# Mutating an antibody Fv against a DUF1798 protein

The target was a DUF1798 domain-containing protein from Bacillaceae.

Target sequence: MKAKILENSEKLLYITDECVRRFENDSKKKEDVDFFHEVKPAFEDAMKVMSEWKRDVLAWRDEAKPKYLFPAQIDSAEENFEQLVLQSFYKDSKAIRFKNMKQSIDYTIETVMDRLEAHSSLQ

Starting Fv, with heavy (HC) and light (LC) chains each numbered sequentially: VH: QVQLVQSGAEVKKPGASVKVSCKASGYTFTDYDINWMRQAPGQGLEWMGWIDPKDGETTYADKFQGRVTFTLDTSISTAYMELSRLRSDDTAVYYCARPDPQEYGPPAYWGQGTLVTVSS VL: DVVMTQSPLSLPVTLGQPASISCRSSQSLSRSGGSIRLHWYLQKPGQSPQLLIYLGSIRASGVPDRFSGSGSGTDFTLKISRVEAEDVGVYYCMQDLDLLFTFGQGTKLEIK

Co-folded model of the target and the binder:
Amino acid sequence: MKAKILENSEKLLYITDECVRRFENDSKKKEDVDFFHEVKPAFEDAMKVMSEWKRDVLAWRDEAKPKYLFPAQIDSAEENFEQLVLQSFYKDSKAIRFKNMKQSIDYTIETVMDRLEAHSSLQ
Amino acid sequence: QVQLVQSGAEVKKPGASVKVSCKASGYTFTDYDINWMRQAPGQGLEWMGWIDPKDGETTYADKFQGRVTFTLDTSISTAYMELSRLRSDDTAVYYCARPDPQEYGPPAYWGQGTLVTVSS
Amino acid sequence: DVVMTQSPLSLPVTLGQPASISCRSSQSLSRSGGSIRLHWYLQKPGQSPQLLIYLGSIRASGVPDRFSGSGSGTDFTLKISRVEAEDVGVYYCMQDLDLLFTFGQGTKLEIK
Repeated sequence: MKAKILENSEKLLYITDECVRRFENDSKKKEDVDFFHEVKPAFEDAMKVMSEWKRDVLAWRDEAKPKYLFPAQIDSAEENFEQLVLQSFYKDSKAIRFKNMKQSIDYTIETVMDRLEAHSSLQ
Repeated sequence: QVQLVQSGAEVKKPGASVKVSCKASGYTFTDYDINWMRQAPGQGLEWMGWIDPKDGETTYADKFQGRVTFTLDTSISTAYMELSRLRSDDTAVYYCARPDPQEYGPPAYWGQGTLVTVSS
Repeated sequence: DVVMTQSPLSLPVTLGQPASISCRSSQSLSRSGGSIRLHWYLQKPGQSPQLLIYLGSIRASGVPDRFSGSGSGTDFTLKISRVEAEDVGVYYCMQDLDLLFTFGQGTKLEIK
């Protein structure tokens, strides 16, 4: 469980980096976006990793009771990640909000990774 | 609306104990840790520790270890901070606070503060 | 413990002028994934502290855009582009690197 959470955490951090690169370099006006061939496959692949990560993190949290890690924080990270992936395909005049959202998601992922490391070191 | 409402001001003598309450409303009490801070008159903020309402596990700042105890009553959504063997330099406003999931780990919702005065 | 050091400790400012507050940590608050474990609070006279900036640069809800945070590693700055009367109070930086939160000493902003 912990090794899988760590593996998926690293995948999620990679995906958030890719979302920033896509937003900055490849985003398009809504009418020019190929939803079914670009957005949908990327979104489904990304959300499969996030859903698996969230399931495993919440299960691990209930069992290991890591300090200062809240279910609402994990839920919020999933919600923001969903929006980050979708918005990365579309031009948006609110680029600062996109990057802030990425940093907030990464904060939660990194917090989970820190708790996994601390828990392993103390066992 | 998230609210943290604290008990009223207290006056104590050196050597006594004080117990400050923090009643939460507007959210599921067991979903968020409660932090405790204090602020001596004219001084800065000082973090005292936090308590996990899921299981009552605590973390105390080193300075307060051995004198402070955090407890809960989940049936009334209330957290407590008890400080023992009070000294005059424990005179301060004591705050409870919890984080916001959208603004992540830092305490975002603060109680109104409770003045504890320790004087002989 | 991570030590947080603010400067200046007292900051008299003329209305409408910019203000800048420095915070230095004894350890890096920058994570490899890009998050910054540094936050700013404002405590207005007679009030509880309010979260102003989180993760180094993100304004909390309702905070005017004249407030900005920047920095990385061990050096951080809070800026107010044009000081208003309502900005009077004490500003604190706070770190959350290792669950043992620490505040800076505070910077008291006053109108000259």

All structures and binding changes described here were computed predictions, not experimental observations.

## HC K54S

With HC K54S in place, the binder was predicted to fall far short of the template, the best design so far and here the starting Fv. In CDR-H2, HC K54 had packed against target R61 despite their like charges. Serine removed that repulsion, yet the mutant could not be placed reliably on the target. The long lysine side chain may have contributed more than its charge cost, and it was retained.

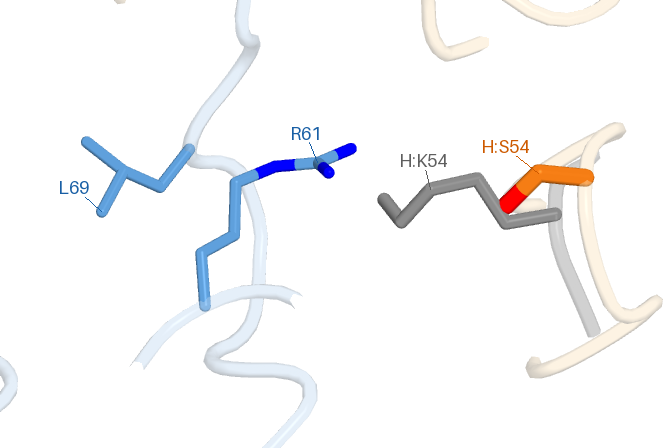
HC K54S overlaid on the template pose, with the old side chain gray, the new one orange, and target R61 and L69 blue. Dashes in these pictures mark polar contacts in a single prediction; only those that persist from model to model count as bonds in the text.

## HC D31M, P99Y, P101W and P107L

In the model, the HC D31M, P99Y, P101W and P107L mutant seemed to bind far less strongly than the template. In CDR-H3, HC P99 had rested on target F70 and HC P101 on target A72, while HC D31 and P107 were peripheral. No dependable complex emerged. Exchanging ring-constrained prolines for larger residues may have reshaped the loop, although no single mutation could be blamed.

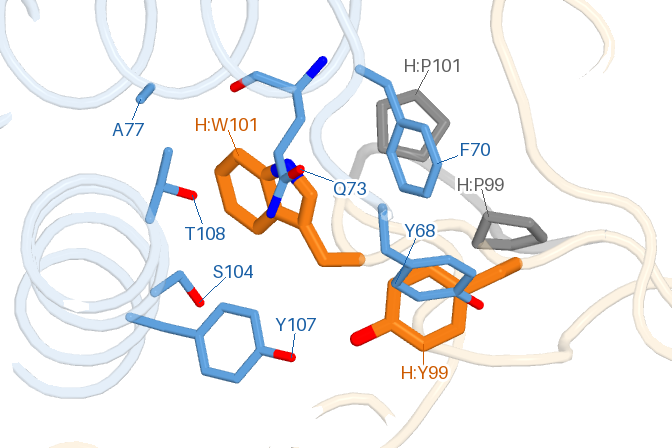
HC P101W and P99Y overlaid on the template pose, near target Y68, F70, Q73 and Y107.

## HC Q102E and LC I36S

What was modeled here was HC Q102E with LC I36S, and the pair appeared to impair binding severely. HC Q102 had hydrogen-bonded to target S76, and the backbone of LC I36 to target Q103. The mutant's binding mode was uncertain. Glutamate lacks the donor group of glutamine, and serine may have supported CDR-L1 less well than isoleucine, but these effects were not separated.

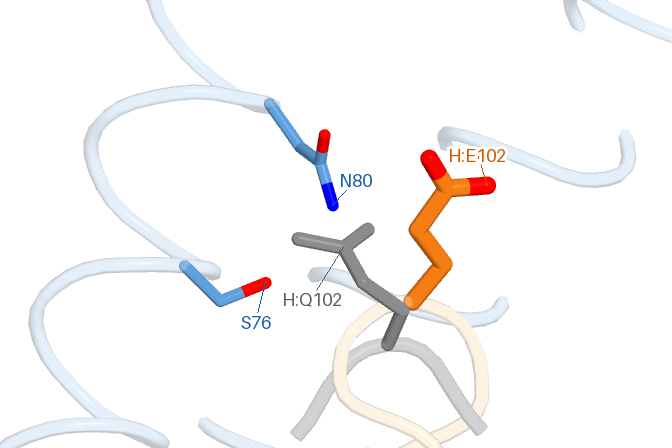
HC Q102E beside target S76 and N80.

## LC R37Y

As a result of LC R37Y, predicted affinity decreased sharply. This CDR-L1 arginine had lain along a target helix, packing against Y107, hydrogen-bonding to T111 and forming a salt bridge with D114. Tyrosine gave no trustworthy pose. Its broad, rigid ring may have fitted poorly where an aliphatic chain had lain, and the template was kept.

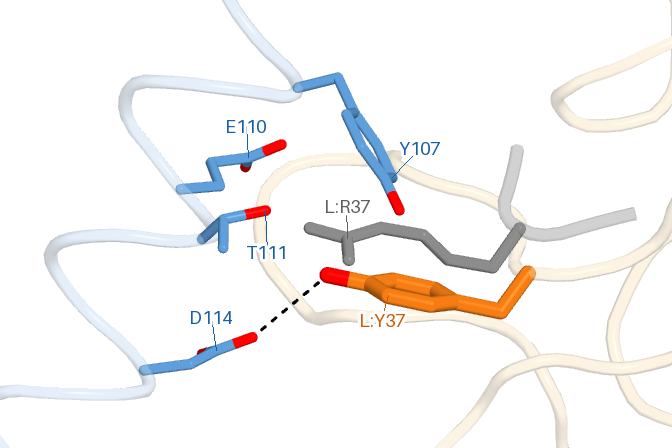
LC R37Y with target Y107, E110, T111 and D114.

## HC W50F

With HC W50F, the binder's computed hold on the target tightened greatly, and this mutant became the template. Both the old and the new CDR-H2 rings packed against target Y68. Elsewhere, the backbone hydrogen bond from LC G34 to target E110 disappeared, as did the salt bridge from LC R37 to target D114. The smaller ring may have accommodated the target tyrosine better, but the contacts did not explain the gain.

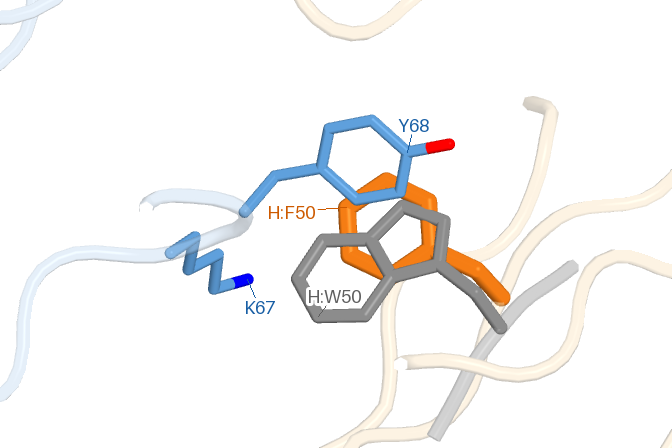
HC W50F beside target K67 and Y68.

## HC P101E

With HC P101E in place, the binder roughly matched the template in predicted binding, and the mutation was not adopted. Proline had packed against target A72, whereas glutamate only grazed target S76. HC E103 gained a hydrogen bond to target S104, and LC R37 recovered its salt bridge with target D114. Meanwhile, HC Q102 lost its bond to target S76, and HC Y104 lost its bond to target N80 and its packing on target S104. The gains and losses plausibly cancelled.

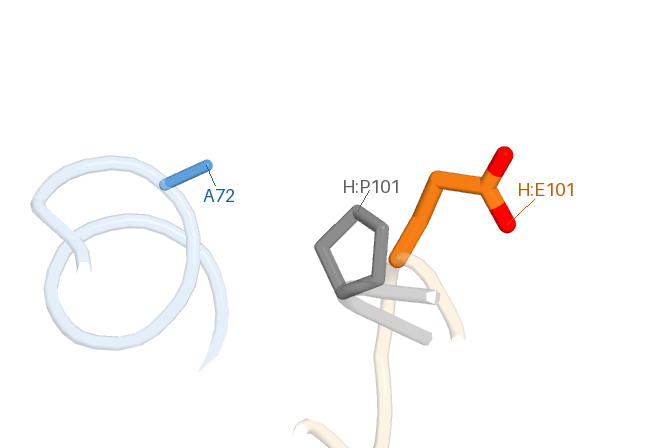
HC P101E near target A72.

## HC G105A

The HC G105A mutant seemed, by calculation, to bind much less strongly than the template. The backbone of this CDR-H3 glycine had hydrogen-bonded to target Y68, and adding just a methyl group left the complex poorly defined. The position probably lacked room for a side chain or required a backbone conformation that favors glycine.

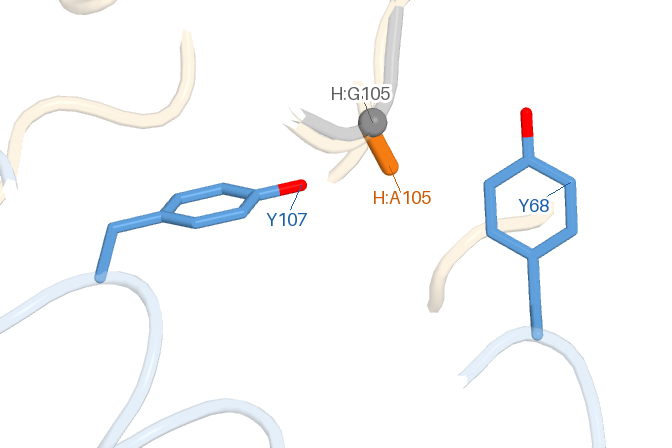
HC G105A overlaid on the template pose, with target Y68 and Y107.

## LC R31E and D96T

LC R31E and D96T were modeled together and appeared to weaken binding greatly. LC R31 had packed against target E110 and formed a salt bridge with target D114, while LC D96 in CDR-L3 had both packed against and hydrogen-bonded to target Y107. No convincing arrangement was found for the mutant. Charge reversal beside an acidic surface was a likely penalty, although the threonine could also have contributed.

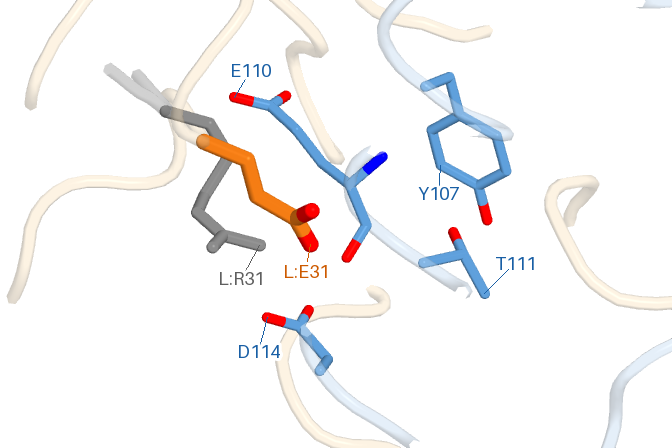
LC R31E overlaid on the template pose, with target Y107, E110, T111 and D114.

## HC D55W and E57W

As a result of HC D55W and E57W, predicted affinity increased, and both mutations entered the template. The acidic CDR-H2 residues had only brushed target K65 and, for HC E57, target K67. Now HC W55 packed against target R61 and K65, while HC W57 packed against target K65 and K67 and hydrogen-bonded to the K65 backbone. Indole rings can cover the long stems of basic side chains, which may explain why the pair fared better than loosely engaged carboxylates.

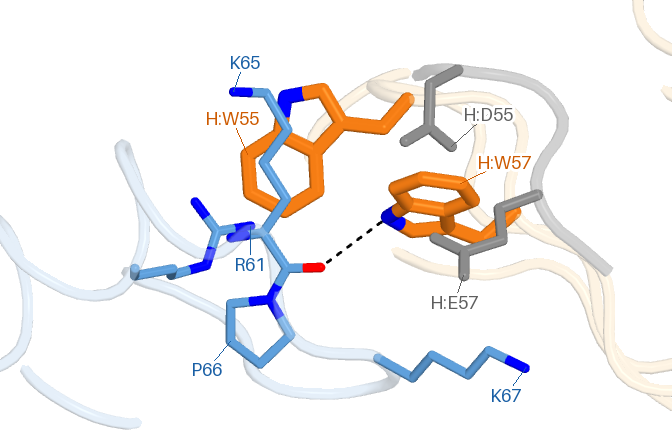
HC E57W and D55W with target R61, K65, P66 and K67.

## HC Y104K with LC R31I, G33V and D96G

With HC Y104K and LC R31I, G33V and D96G, the modeled hold on the target loosened drastically. HC Y104 had packed against target Q73, S104 and Y107 and hydrogen-bonded to target N80. LC R31 had paired with target D114, the LC G33 backbone had bonded to target K102 and E110, and LC D96 to target Y107. The mutant found no settled position, perhaps because so much of the surface facing the target helices changed at once.

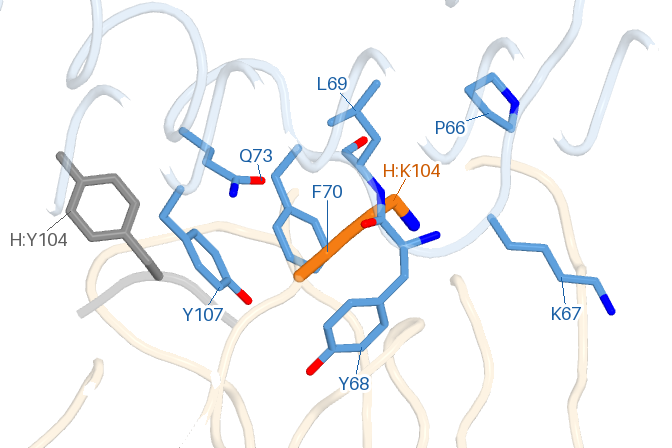
HC Y104K overlaid on the template pose, near target Y68, F70, Q73 and Y107.

## HC F50I, W57Q, P101W and Y104F

With HC F50I, W57Q, P101W and Y104F in place, the binder was predicted to underperform the template by a wide margin. The mutations removed the HC F50 and W57 rings from target K65, K67 and Y68, added bulk where HC P101 had met target A72, and deleted the HC Y104 hydroxyl, the likely partner of target N80. Without a reliable structure, their individual effects remained unresolved.

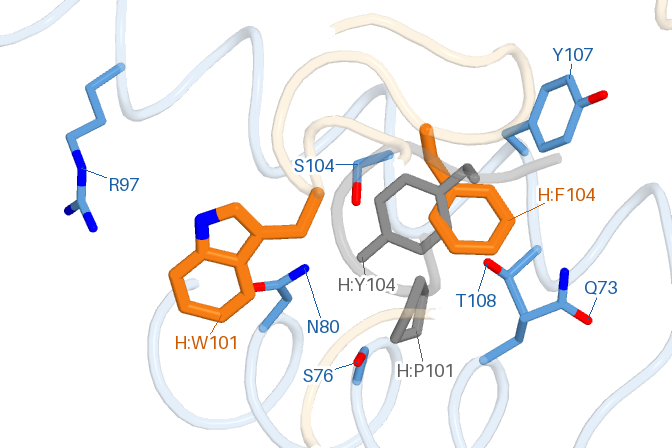
HC Y104F and P101W near target Q73, S76, N80, S104 and Y107.

## HC W55D, P101E, G105A and P107F

The HC W55D, P101E, G105A and P107F mutant seemed in the prediction to bind far more weakly than the template. It gave up the ring that had covered target R61 and K65, altered the residues facing target A72 and Y68, and yielded no credible pose. Since HC G105A alone had been very damaging and HC P101E alone about neutral, the alanine may have been sufficient to cause the decline.

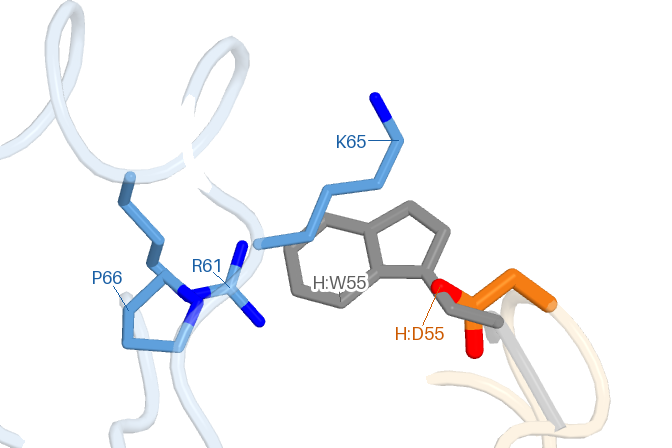
HC W55D overlaid on the template pose, with target R61, K65 and P66.

## HC E103G with LC R37L, D96E and L100R

The combination modeled here was HC E103G with LC R37L, D96E and L100R; it appeared to enhance binding and became the template. LC L37 preserved the packing against target Y107, and LC E96 preserved both packing and hydrogen bonding to it. Neither HC position 103 nor LC position 100 touched the target steadily, before or after.

Nearby, LC R31 gained hydrogen bonds to target T111 and the Y107 backbone, and the HC G105 backbone bonded to target Y107. The bonds from the HC T58 backbone to target K67 and from HC Y104 to target N80 were lost, along with HC P101 packing on target A72. The loops may have settled more favorably around target Y107, but no mutation could be credited alone.

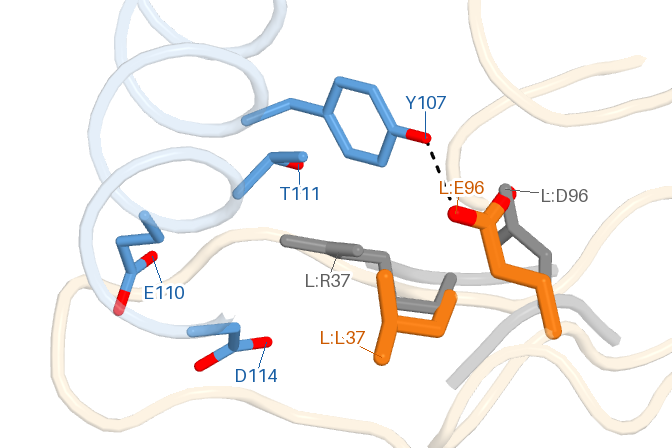
LC R37L and D96E with target Y107, E110, T111 and D114.

## HC W57Y

After HC W57Y, predicted affinity held about steady, and the template kept its tryptophan. Tyrosine still packed against target K65 but no longer bonded to its backbone. Hydrogen bonds from the LC G34 backbone to target E110 and from LC S57 to target Q103 also vanished. This suggested that aromatic packing mattered more here than the indole's hydrogen bond.

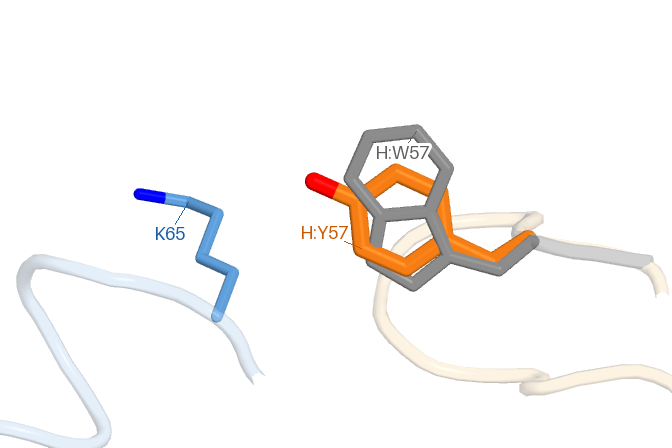
HC W57Y beside target K65.

## LC R31Y

With LC R31Y, the binder's predicted hold on the target loosened greatly. The arginine had packed against target E110, hydrogen-bonded to target T111 and the Y107 backbone, and formed a salt bridge with target D114. The mutant could not be positioned with any certainty. A neutral phenol presumably could not replace a charged guanidinium group that donates hydrogen bonds in several directions.

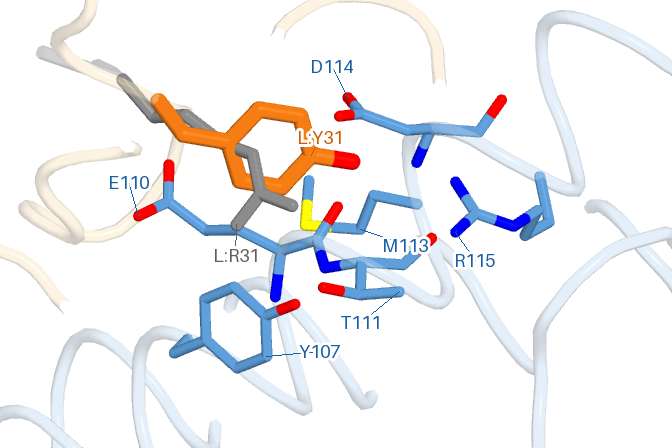
LC R31Y overlaid on the template pose, near target Y107, E110, T111 and D114.

## HC N35Y and W55Q with LC E96M and L99I

With HC N35Y and W55Q and LC E96M and L99I in place, the binder fell far below the template in computed binding. HC N35 had hydrogen-bonded to target Y68 and LC E96 to target Y107. HC W55 had covered target R61 and K65, and LC L99 had packed against target K67, Y68 and R115. No clear binding mode remained. Disturbing the partners of both target tyrosines was a plausible cause, though none of the mutations was examined alone.

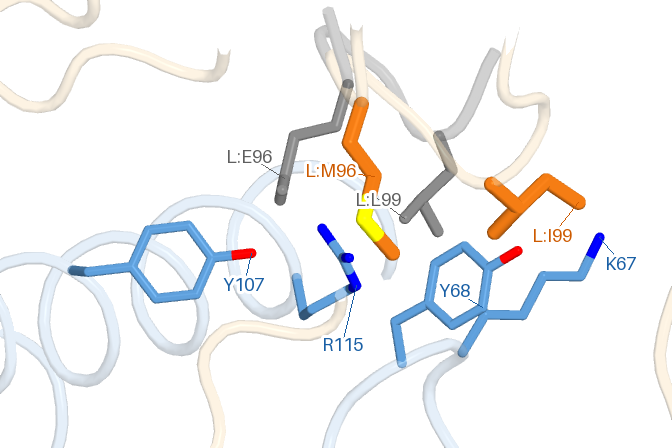
LC L99I and E96M with target K67, Y68, Y107 and R115.

## The resulting design and the target's preferences

The best design carried HC W50F, D55W, E57W and E103G with LC R37L, D96E and L100R, and was predicted to bind far better than the starting Fv.

Final sequence: VH: QVQLVQSGAEVKKPGASVKVSCKASGYTFTDYDINWMRQAPGQGLEWMGFIDPKWGWTTYADKFQGRVTFTLDTSISTAYMELSRLRSDDTAVYYCARPDPQGYGPPAYWGQGTLVTVSS VL: DVVMTQSPLSLPVTLGQPASISCRSSQSLSRSGGSILLHWYLQKPGQSPQLLIYLGSIRASGVPDRFSGSGSGTDFTLKISRVEAEDVGVYYCMQELDLRFTFGQGTKLEIK

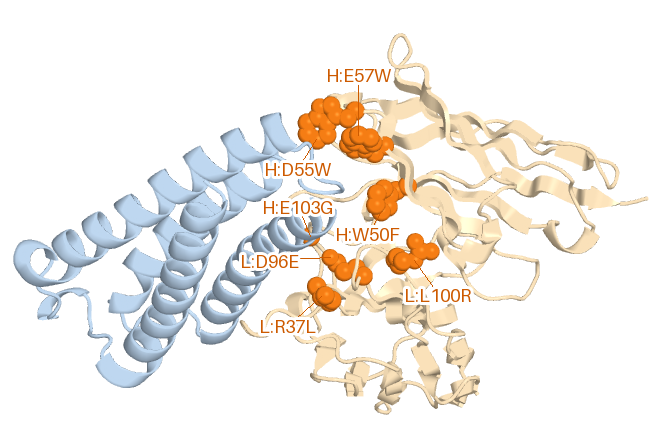
The whole final complex, with the target pale blue, the binder pale orange and the side chains that differ from the start as orange spheres.

The predictions favored an interface built around target Y68 and Y107. Target Y68 was met by hydrogen bonds from HC N35 and the HC G105 backbone, and by packing from HC D33, HC F50, LC L99 and LC F101, with phenylalanine preferred to tryptophan at HC position 50. Target Y107 lay against aromatic HC Y104, aliphatic LC L37 and L55, and a carboxylate at LC position 96.

On the flanks, the predictions favored arginine at LC position 31, facing target E110, T111 and D114, and aromatic rings at HC positions 55 and 57 over target R61 and K65. Tryptophan and tyrosine served about equally at HC position 57, and HC position 101 tolerated glutamate.

The clearest mutations to avoid were HC K54S, HC G105A, LC R31Y and LC R37Y, each predicted to be very costly alone. Combinations that replaced HC Y104, several CDR-H3 prolines or the acid at LC position 96 were also disfavored, although the evidence against those individual changes was less direct.